The target was the archaeal ribonuclease VapC: MLVDSFAWLEYFMGTEKGERVKEVVESNIKLYTSPIVIAEIYSKSLRTDGRAEERRDFIVKRCAIIPIDEEIAVESAKIHAEAKKSMGDFGLADAFVLASARFKNVKVLTGDPHFKDFLESIML

The starting binder was a nanobody (VHH), numbered sequentially along its chain: EVQLVESGGGLVQPGGSLRLSCAASGFLLSVYHMSWVRQAPGKGLEWIGRIKYFGRTDYNPSLKSLVTISRDNSKNTLYLQMNSLRAEDTATYYCARNSLKGNGMDYWGQGTTVTVSS

All structures and binding outcomes below were predicted computationally, and none was measured.

Round 1 tested Lys101→Val, which underperformed the starting design in silico by a wide margin. In the binder's CDR3, Lys101 had rested against target Asp117 and formed a salt bridge with it. Valine cannot pair with a carboxylate, but the variant had no dependable modelled pose, so the lost charge could not be separated from the effect of a short, β-branched side chain on the loop.

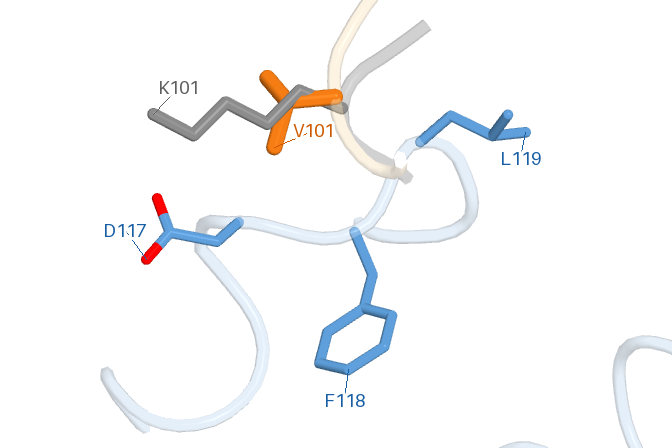
Lys101→Val is laid onto the earlier pose, with the old side chain in gray, the new one in orange and target Asp117, Phe118 and Leu119 in blue. The close-ups each come from a single predicted structure, whose polar contacts are dashed; the text goes by what most predictions agree on, which may be fewer bonds.

In round 2, Gly26→Asp + Tyr32→Asn was computed to be strongly unfavorable. In CDR1, the Gly26 backbone had hydrogen-bonded to target Lys85, while Tyr32 only grazed target Glu82. The variant could not be placed reliably, and these modest contacts did not explain so large a loss. The starting design remained the running best.

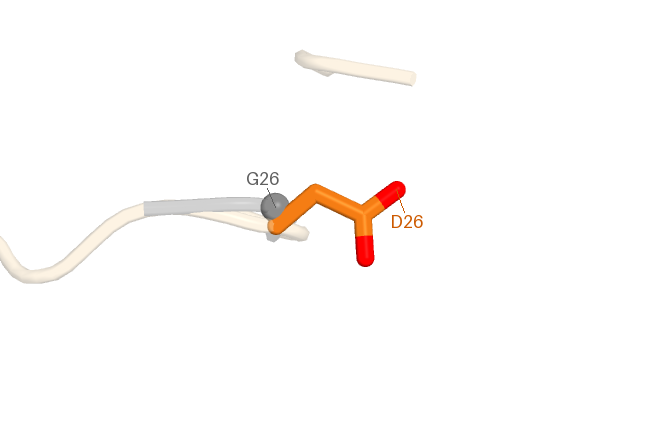
Gly26→Asp is overlaid on the earlier pose, with no target residue near enough to be drawn.

Round 3 introduced Leu100→Phe + Lys101→Ala, which outperformed the starting design in silico and became the running best. Leu100 had lain against target Phe118 and made a backbone-to-backbone hydrogen bond with target Leu119. Ala101 took over both roles, giving up the lysine's salt bridge. Phe100 settled among target Ile79, Glu82, Ala83 and Phe118, and its backbone hydrogen-bonded to target Arg102.

Elsewhere in the binder, Tyr32 gained packing and a hydrogen bond with target Glu82, and Asn103 bonded to the backbone of target Asp117. Val31 lost its backbone bond to target Arg102, and Tyr53 let go of target Glu120. The loop appeared to have shifted by one residue, seating an aromatic ring in a largely nonpolar patch, although neither swap could be credited alone.

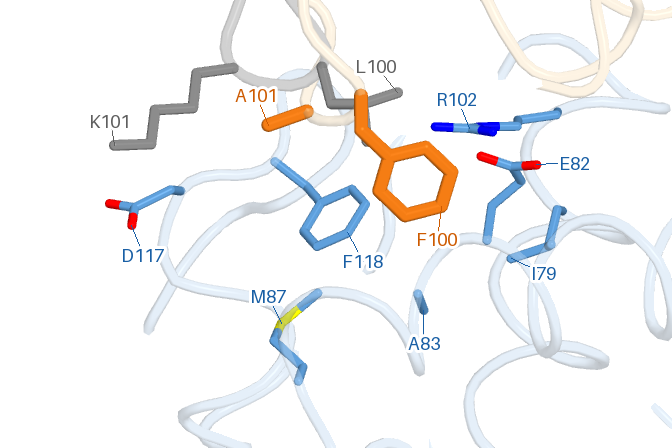
Leu100→Phe + Lys101→Ala is shown among target Ile79, Glu82, Ala83, Arg102, Asp117 and Phe118.

With Val31→Asn + Tyr53→Phe in round 4, predicted affinity was far lower, and no credible complex emerged. Val31 had nestled against target Lys78, Ile79 and Glu82, while Tyr53 in CDR2 had packed against target Arg102 and hydrogen-bonded to it. A polar amide may have suited the valine's site poorly, but the tyrosine hydroxyl was removed at the same time.

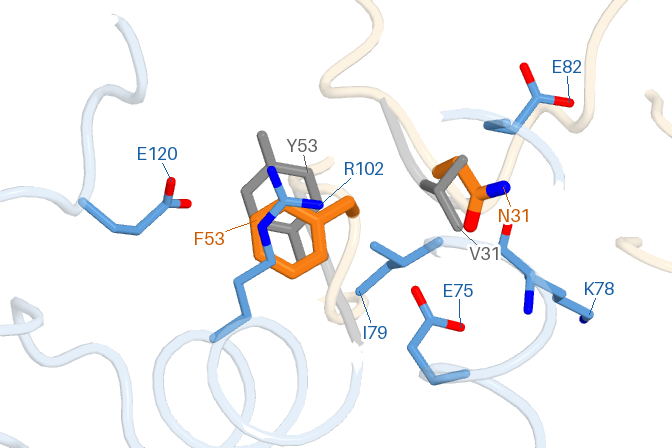
Val31→Asn + Tyr53→Phe is superposed on the earlier pose near target Lys78, Ile79, Glu82 and Arg102.

Round 5 combined Gly26→Met + Ser30→Lys + Tyr53→Ala + Gly102→Thr and underperformed badly in silico, leaving the pose uncertain. Binder Ser30 had only brushed target Glu75 and Lys78, as binder Gly102 had target Leu119. Alanine removed the ring that met target Arg102, and replacing two glycines may have strained the loops, including the backbone bonded to target Lys85.

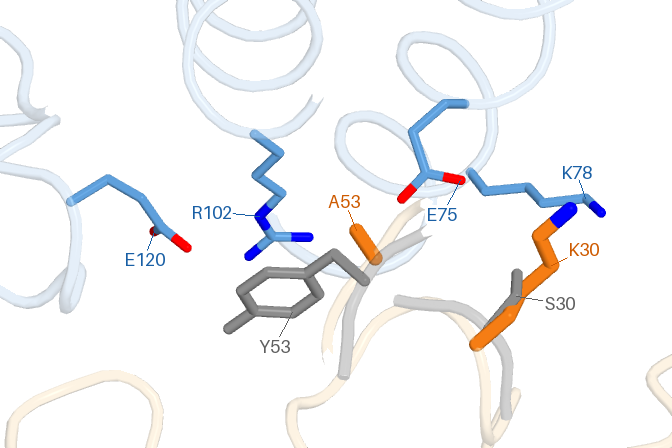
Tyr53→Ala + Ser30→Lys appears with target Glu75, Lys78, Arg102 and Glu120.

Gly26→Lys + Leu28→Asp + Tyr53→His + Phe54→Ile, in round 6, was computed to be highly unfavorable and gave no trustworthy pose. Leu28 had leaned on target Lys78 and Glu82, and Phe54 had covered target Glu71, Glu75, Arg102 and Phe103. Possible costs included like charges meeting (Asp28 near target Glu82, Lys26 near target Lys85) and reduced aromatic surface around target Arg102.

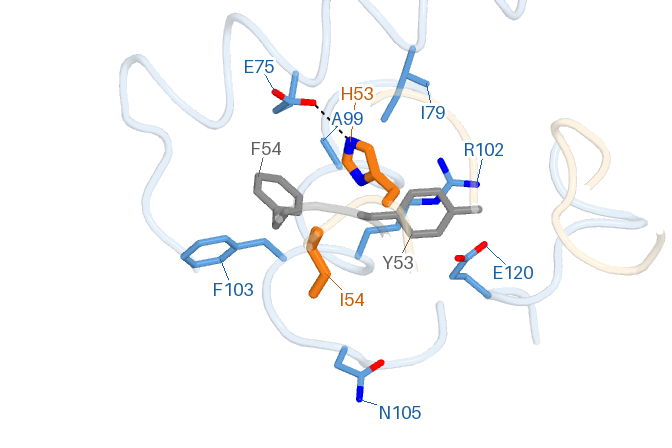
Phe54→Ile + Tyr53→His is shown beside target Glu75, Ile79, Arg102 and Phe103.

Round 7 tried Tyr32→Asp + Tyr53→Phe + Phe54→Asn + Asn103→Thr, and predicted affinity was much lower. The replaced residues had supplied hydrogen bonds to target Glu82, Arg102 and Asp117, along with the broad packing of Phe54. No binding mode was resolved, but an aspartate facing target Glu82 and the missing ring at binder position 54 were plausible liabilities.

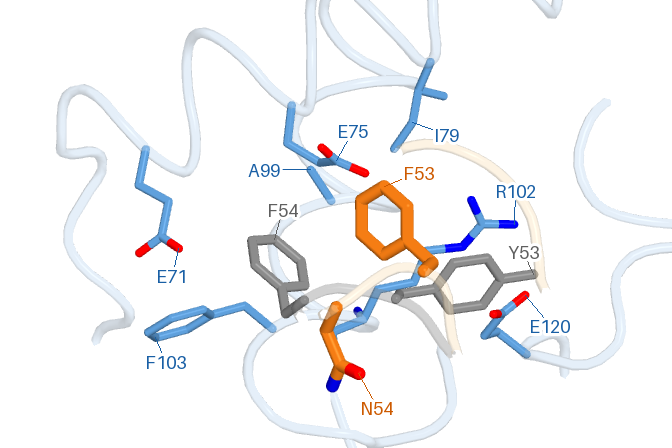
Tyr53→Phe + Phe54→Asn is laid onto the earlier pose near target Glu71, Glu75, Arg102 and Phe103.

In round 8, Ser30→Phe + Ser99→Gly + Phe100→Ile + Ala101→Leu greatly underperformed in silico. The two serines had made little or no steady contact, whereas Phe100 and Ala101 had held CDR3 against target Phe118 and Leu119. Reshaping that pair may have spoiled the fit, though the variant's placement was too uncertain to tell.

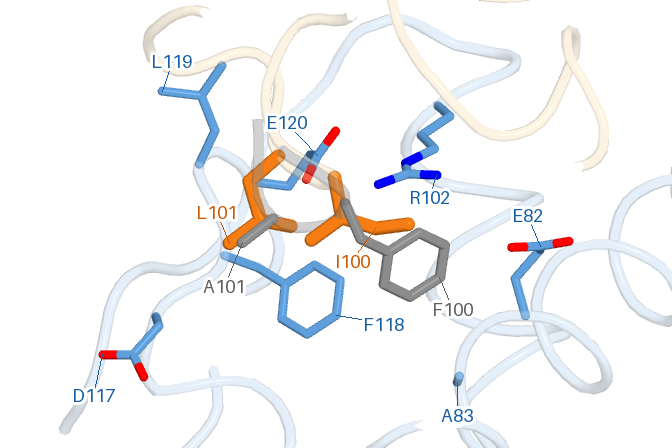
Phe100→Ile + Ala101→Leu is overlaid on the earlier pose by target Glu82, Ala83, Phe118 and Leu119.

The round 9 pair, Val31→Tyr + Phe100→Trp, was computed to be very unfavorable and yielded no reliable complex. Both original side chains had touched target Ile79 and Glu82. Enlarging them together may have overcrowded that face of the helix.

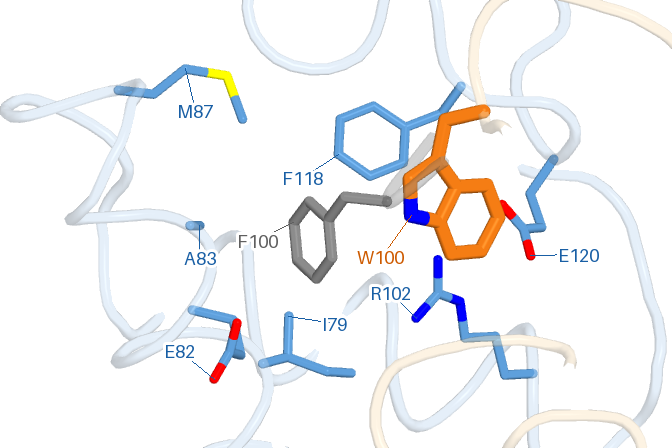
Phe100→Trp is superposed on the earlier pose among target Ile79, Glu82, Ala83, Met87 and Phe118.

Round 10 made the single swap Phe27→Leu, for which predicted affinity was sharply lower and the pose unresolved. Phe27 had only skimmed target Glu82 and Lys85, so its contacts did not explain the result. Its ring may instead have supported the shape of CDR1.

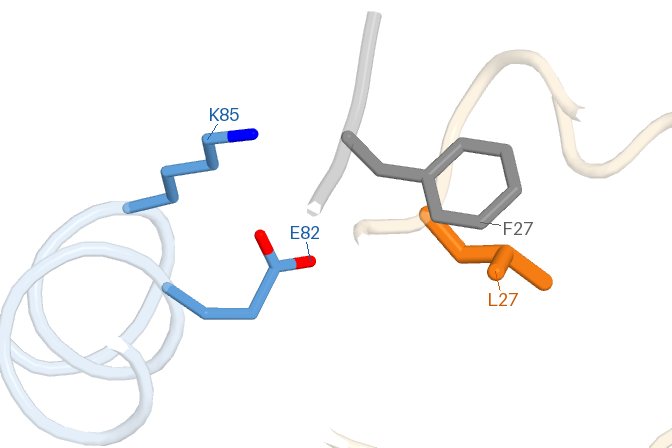
Phe27→Leu is shown near target Glu82 and Lys85.

Phe27→Asp + Leu28→Lys + Val31→His + Phe100→Arg followed in round 11 and underperformed severely in silico, with no convincing pose. Every swap put a charged or polar group in place of a hydrophobic one. This probably disrupted packing along target Lys78, Ile79 and Glu82 and against target Phe118, but the individual costs were unknown.

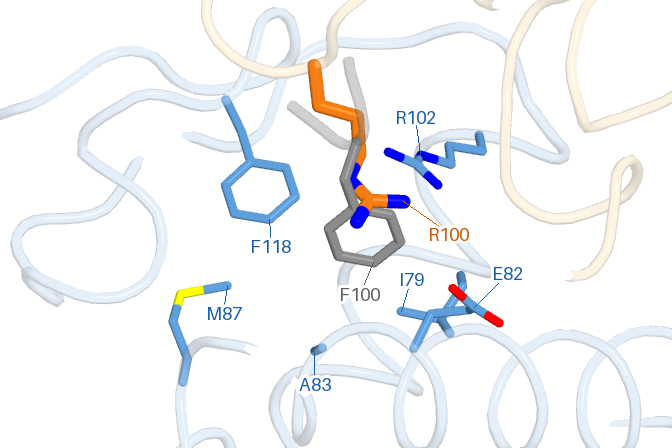
Phe100→Arg is laid onto the earlier pose among target Ile79, Glu82, Ala83, Arg102 and Phe118.

Round 12 tested Phe27→Asp alone, and it was computed to be strongly unfavorable. The variant could not be positioned with confidence. Repulsion from target Glu82 was possible, but neutral leucine had also fared poorly here, so loss of the ring was the more consistent inference.

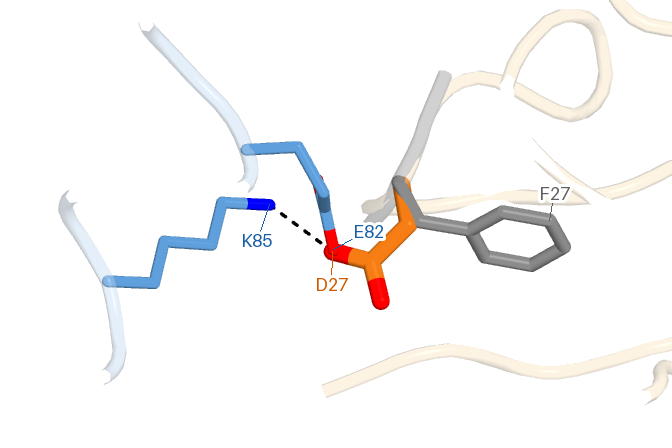
Phe27→Asp appears beside target Glu82 and Lys85.

In round 13, Leu28→Phe gave higher predicted affinity than the round 3 design and was carried forward. Phe28 kept the contact with target Lys78 but lost the leucine's packing and backbone hydrogen bond with target Glu82. Meanwhile, binder Val31 regained its backbone bond to target Arg102, and binder Arg56 reached target Asn105. The benefit may have come from a ring lying along the lysine's aliphatic stem, or from a small resettling of the binder.

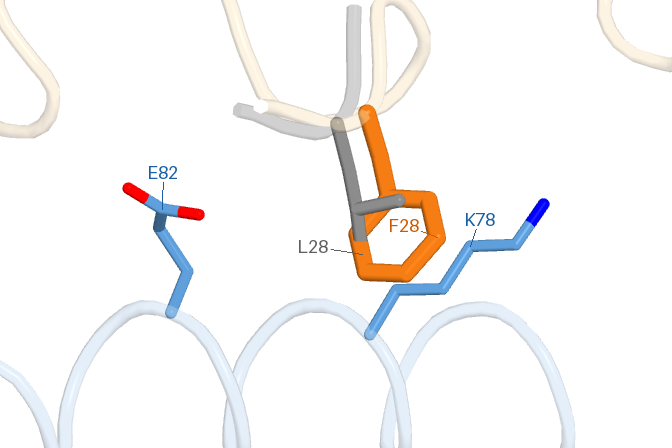
Leu28→Phe is shown with target Lys78 and Glu82.

Round 14 tested Tyr32→Phe, which outperformed the running best in silico and was kept. The ring still lay against target Glu82, but the hydrogen bond was gone. The contacts offered no clear reason for the gain, though the bond may not have repaid the cost of stripping water from the hydroxyl and carboxylate.

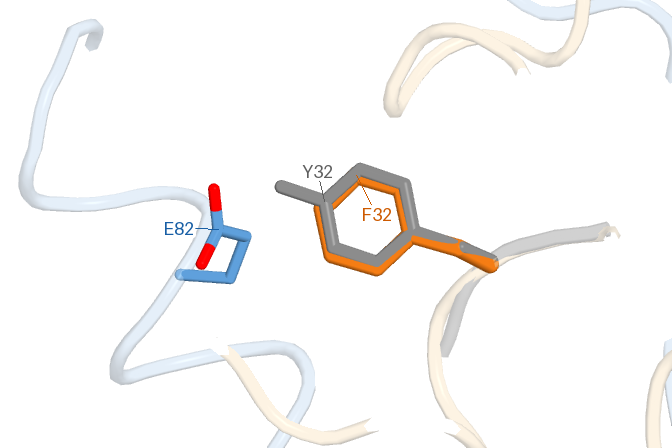
Tyr32→Phe is shown next to target Glu82.

Lys52→Gly + Tyr53→Phe + Asn98→His + Asn103→Leu, in round 15, was computed to be favorable, and all four swaps entered the running best. Phe53 stayed against target Arg102 without the tyrosine's hydrogen bond. Binder Leu103 packed against target Leu119, as the asparagine had, but gave up the bond to the backbone of target Asp117. Phe100 also lost its backbone bond to target Arg102, and binder positions 52 and 98 had no lasting target contact before or after.

Nonpolar packing or altered loop shape could have produced the gain, and no single swap was isolated. Because Tyr53→Phe was tolerated here, its companions were the likelier causes of the losses in rounds 4 and 7.

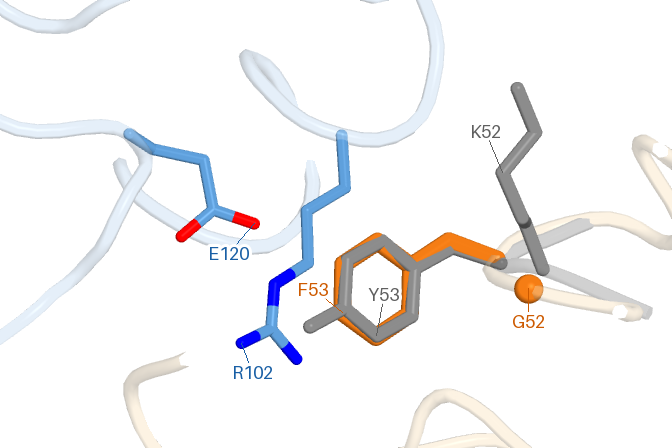
Tyr53→Phe + Lys52→Gly appears with target Arg102 and Glu120.

Round 16 tried Phe53→Met, and predicted affinity was far lower. Methionine still touched target Arg102 and also reached target Glu75 and Ile79, while Phe54 picked up target Ile72 and Phe100 recovered its backbone bond to target Arg102. However, Val31 lost its packing with target Glu82, Ala101 its packing with target Asp117, and Arg56 its bond to the backbone of target Arg102. A flat ring against the arginine may have aligned the interface better than a flexible chain with more neighbors.

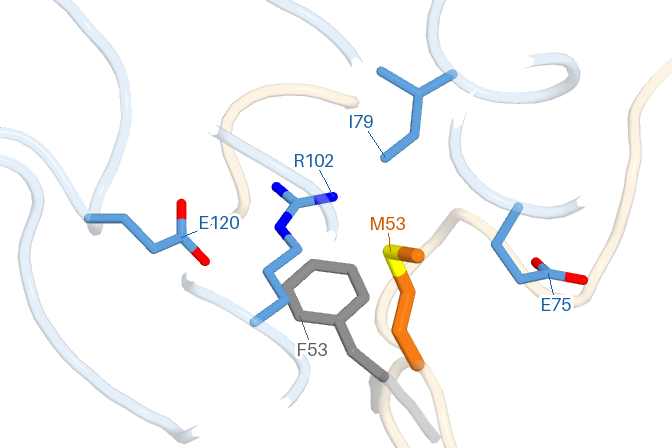
Phe53→Met is shown among target Glu75, Ile79, Arg102 and Glu120.

In round 17, Phe27→Arg + Val31→Tyr underperformed heavily in silico and had no dependable pose. Phe27 had scarcely reached target Glu82, whereas Val31 had fitted against target Lys78, Ile79 and Glu82. As in earlier rounds, removing the ring at position 27 or crowding position 31 could have been responsible.

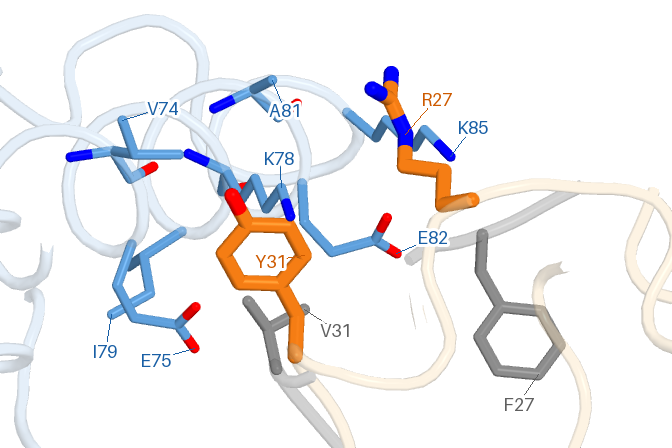
Val31→Tyr + Phe27→Arg is overlaid on the earlier pose along target Glu75, Lys78, Ile79, Glu82 and Lys85.

Phe54→Leu, in round 18, was computed to be highly unfavorable. The phenylalanine had spanned target Glu71, Glu75, Arg102 and Phe103, of which leucine retained only Phe103. Hydrophobicity alone appeared insufficient without the reach and flat face of the ring.

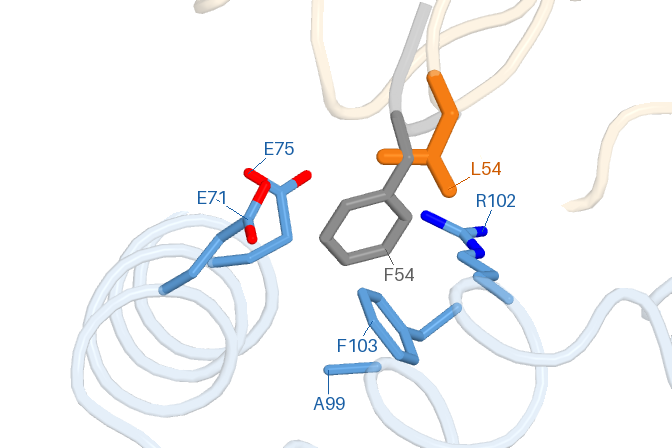
Phe54→Leu is shown with target Glu71, Glu75, Ala99, Arg102 and Phe103.

The best design overall came from round 15 and had far higher predicted affinity than the start. It carried Leu28→Phe + Tyr32→Phe + Lys52→Gly + Tyr53→Phe + Asn98→His + Leu100→Phe + Lys101→Ala + Asn103→Leu.

Its sequence was: EVQLVESGGGLVQPGGSLRLSCAASGFFLSVFHMSWVRQAPGKGLEWIGRIGFFGRTDYNPSLKSLVTISRDNSKNTLYLQMNSLRAEDTATYYCARHSFAGLGMDYWGQGTTVTVSS

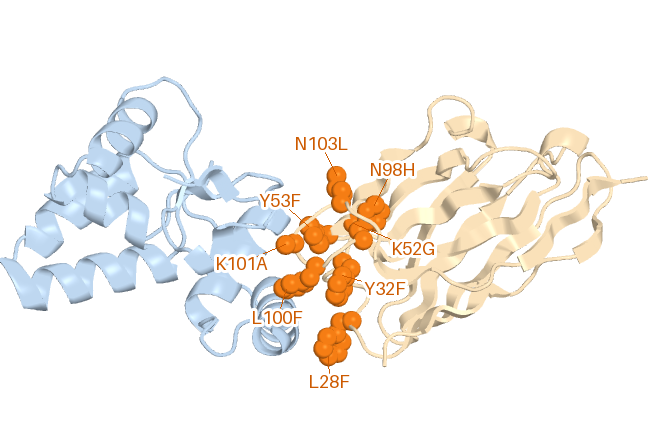
The final complex is shown with the target in pale blue, the binder in pale orange and the side chains that differ from the start as orange spheres.

Against this target, the predictions favored aromatic and nonpolar packing, even on charged residues. In CDR1, they favored Phe28 against target Lys78, Phe32 against target Glu82 and a compact Val31 at target Ile79, with Phe27 retained despite its slight contact. In CDR2, they favored rings at positions 53 and 54 around target Arg102, the second extending to target Glu71, Glu75 and Phe103. In CDR3, the preferred combination was Phe100 against target Glu82, Ala83 and Phe118, a small Ala101 whose backbone paired with target Leu119, and Leu103 alongside. Hydrogen bonds from Gly26 to target Lys85, Ser30 to target Glu75, Val31 to target Arg102, and Arg56 to the backbone of target Arg102 and Phe103 completed the modelled interface.

The best design did without the original salt bridge and the hydroxyls at binder positions 32 and 53. Single swaps argued against removing the rings at positions 27, 53 and 54, and against valine at 101 in the starting loop. Less certainly, because those swaps came in groups, the predictions disfavored polar or bulky residues at 31, charges at 28, and replacements for Gly26 or Phe100.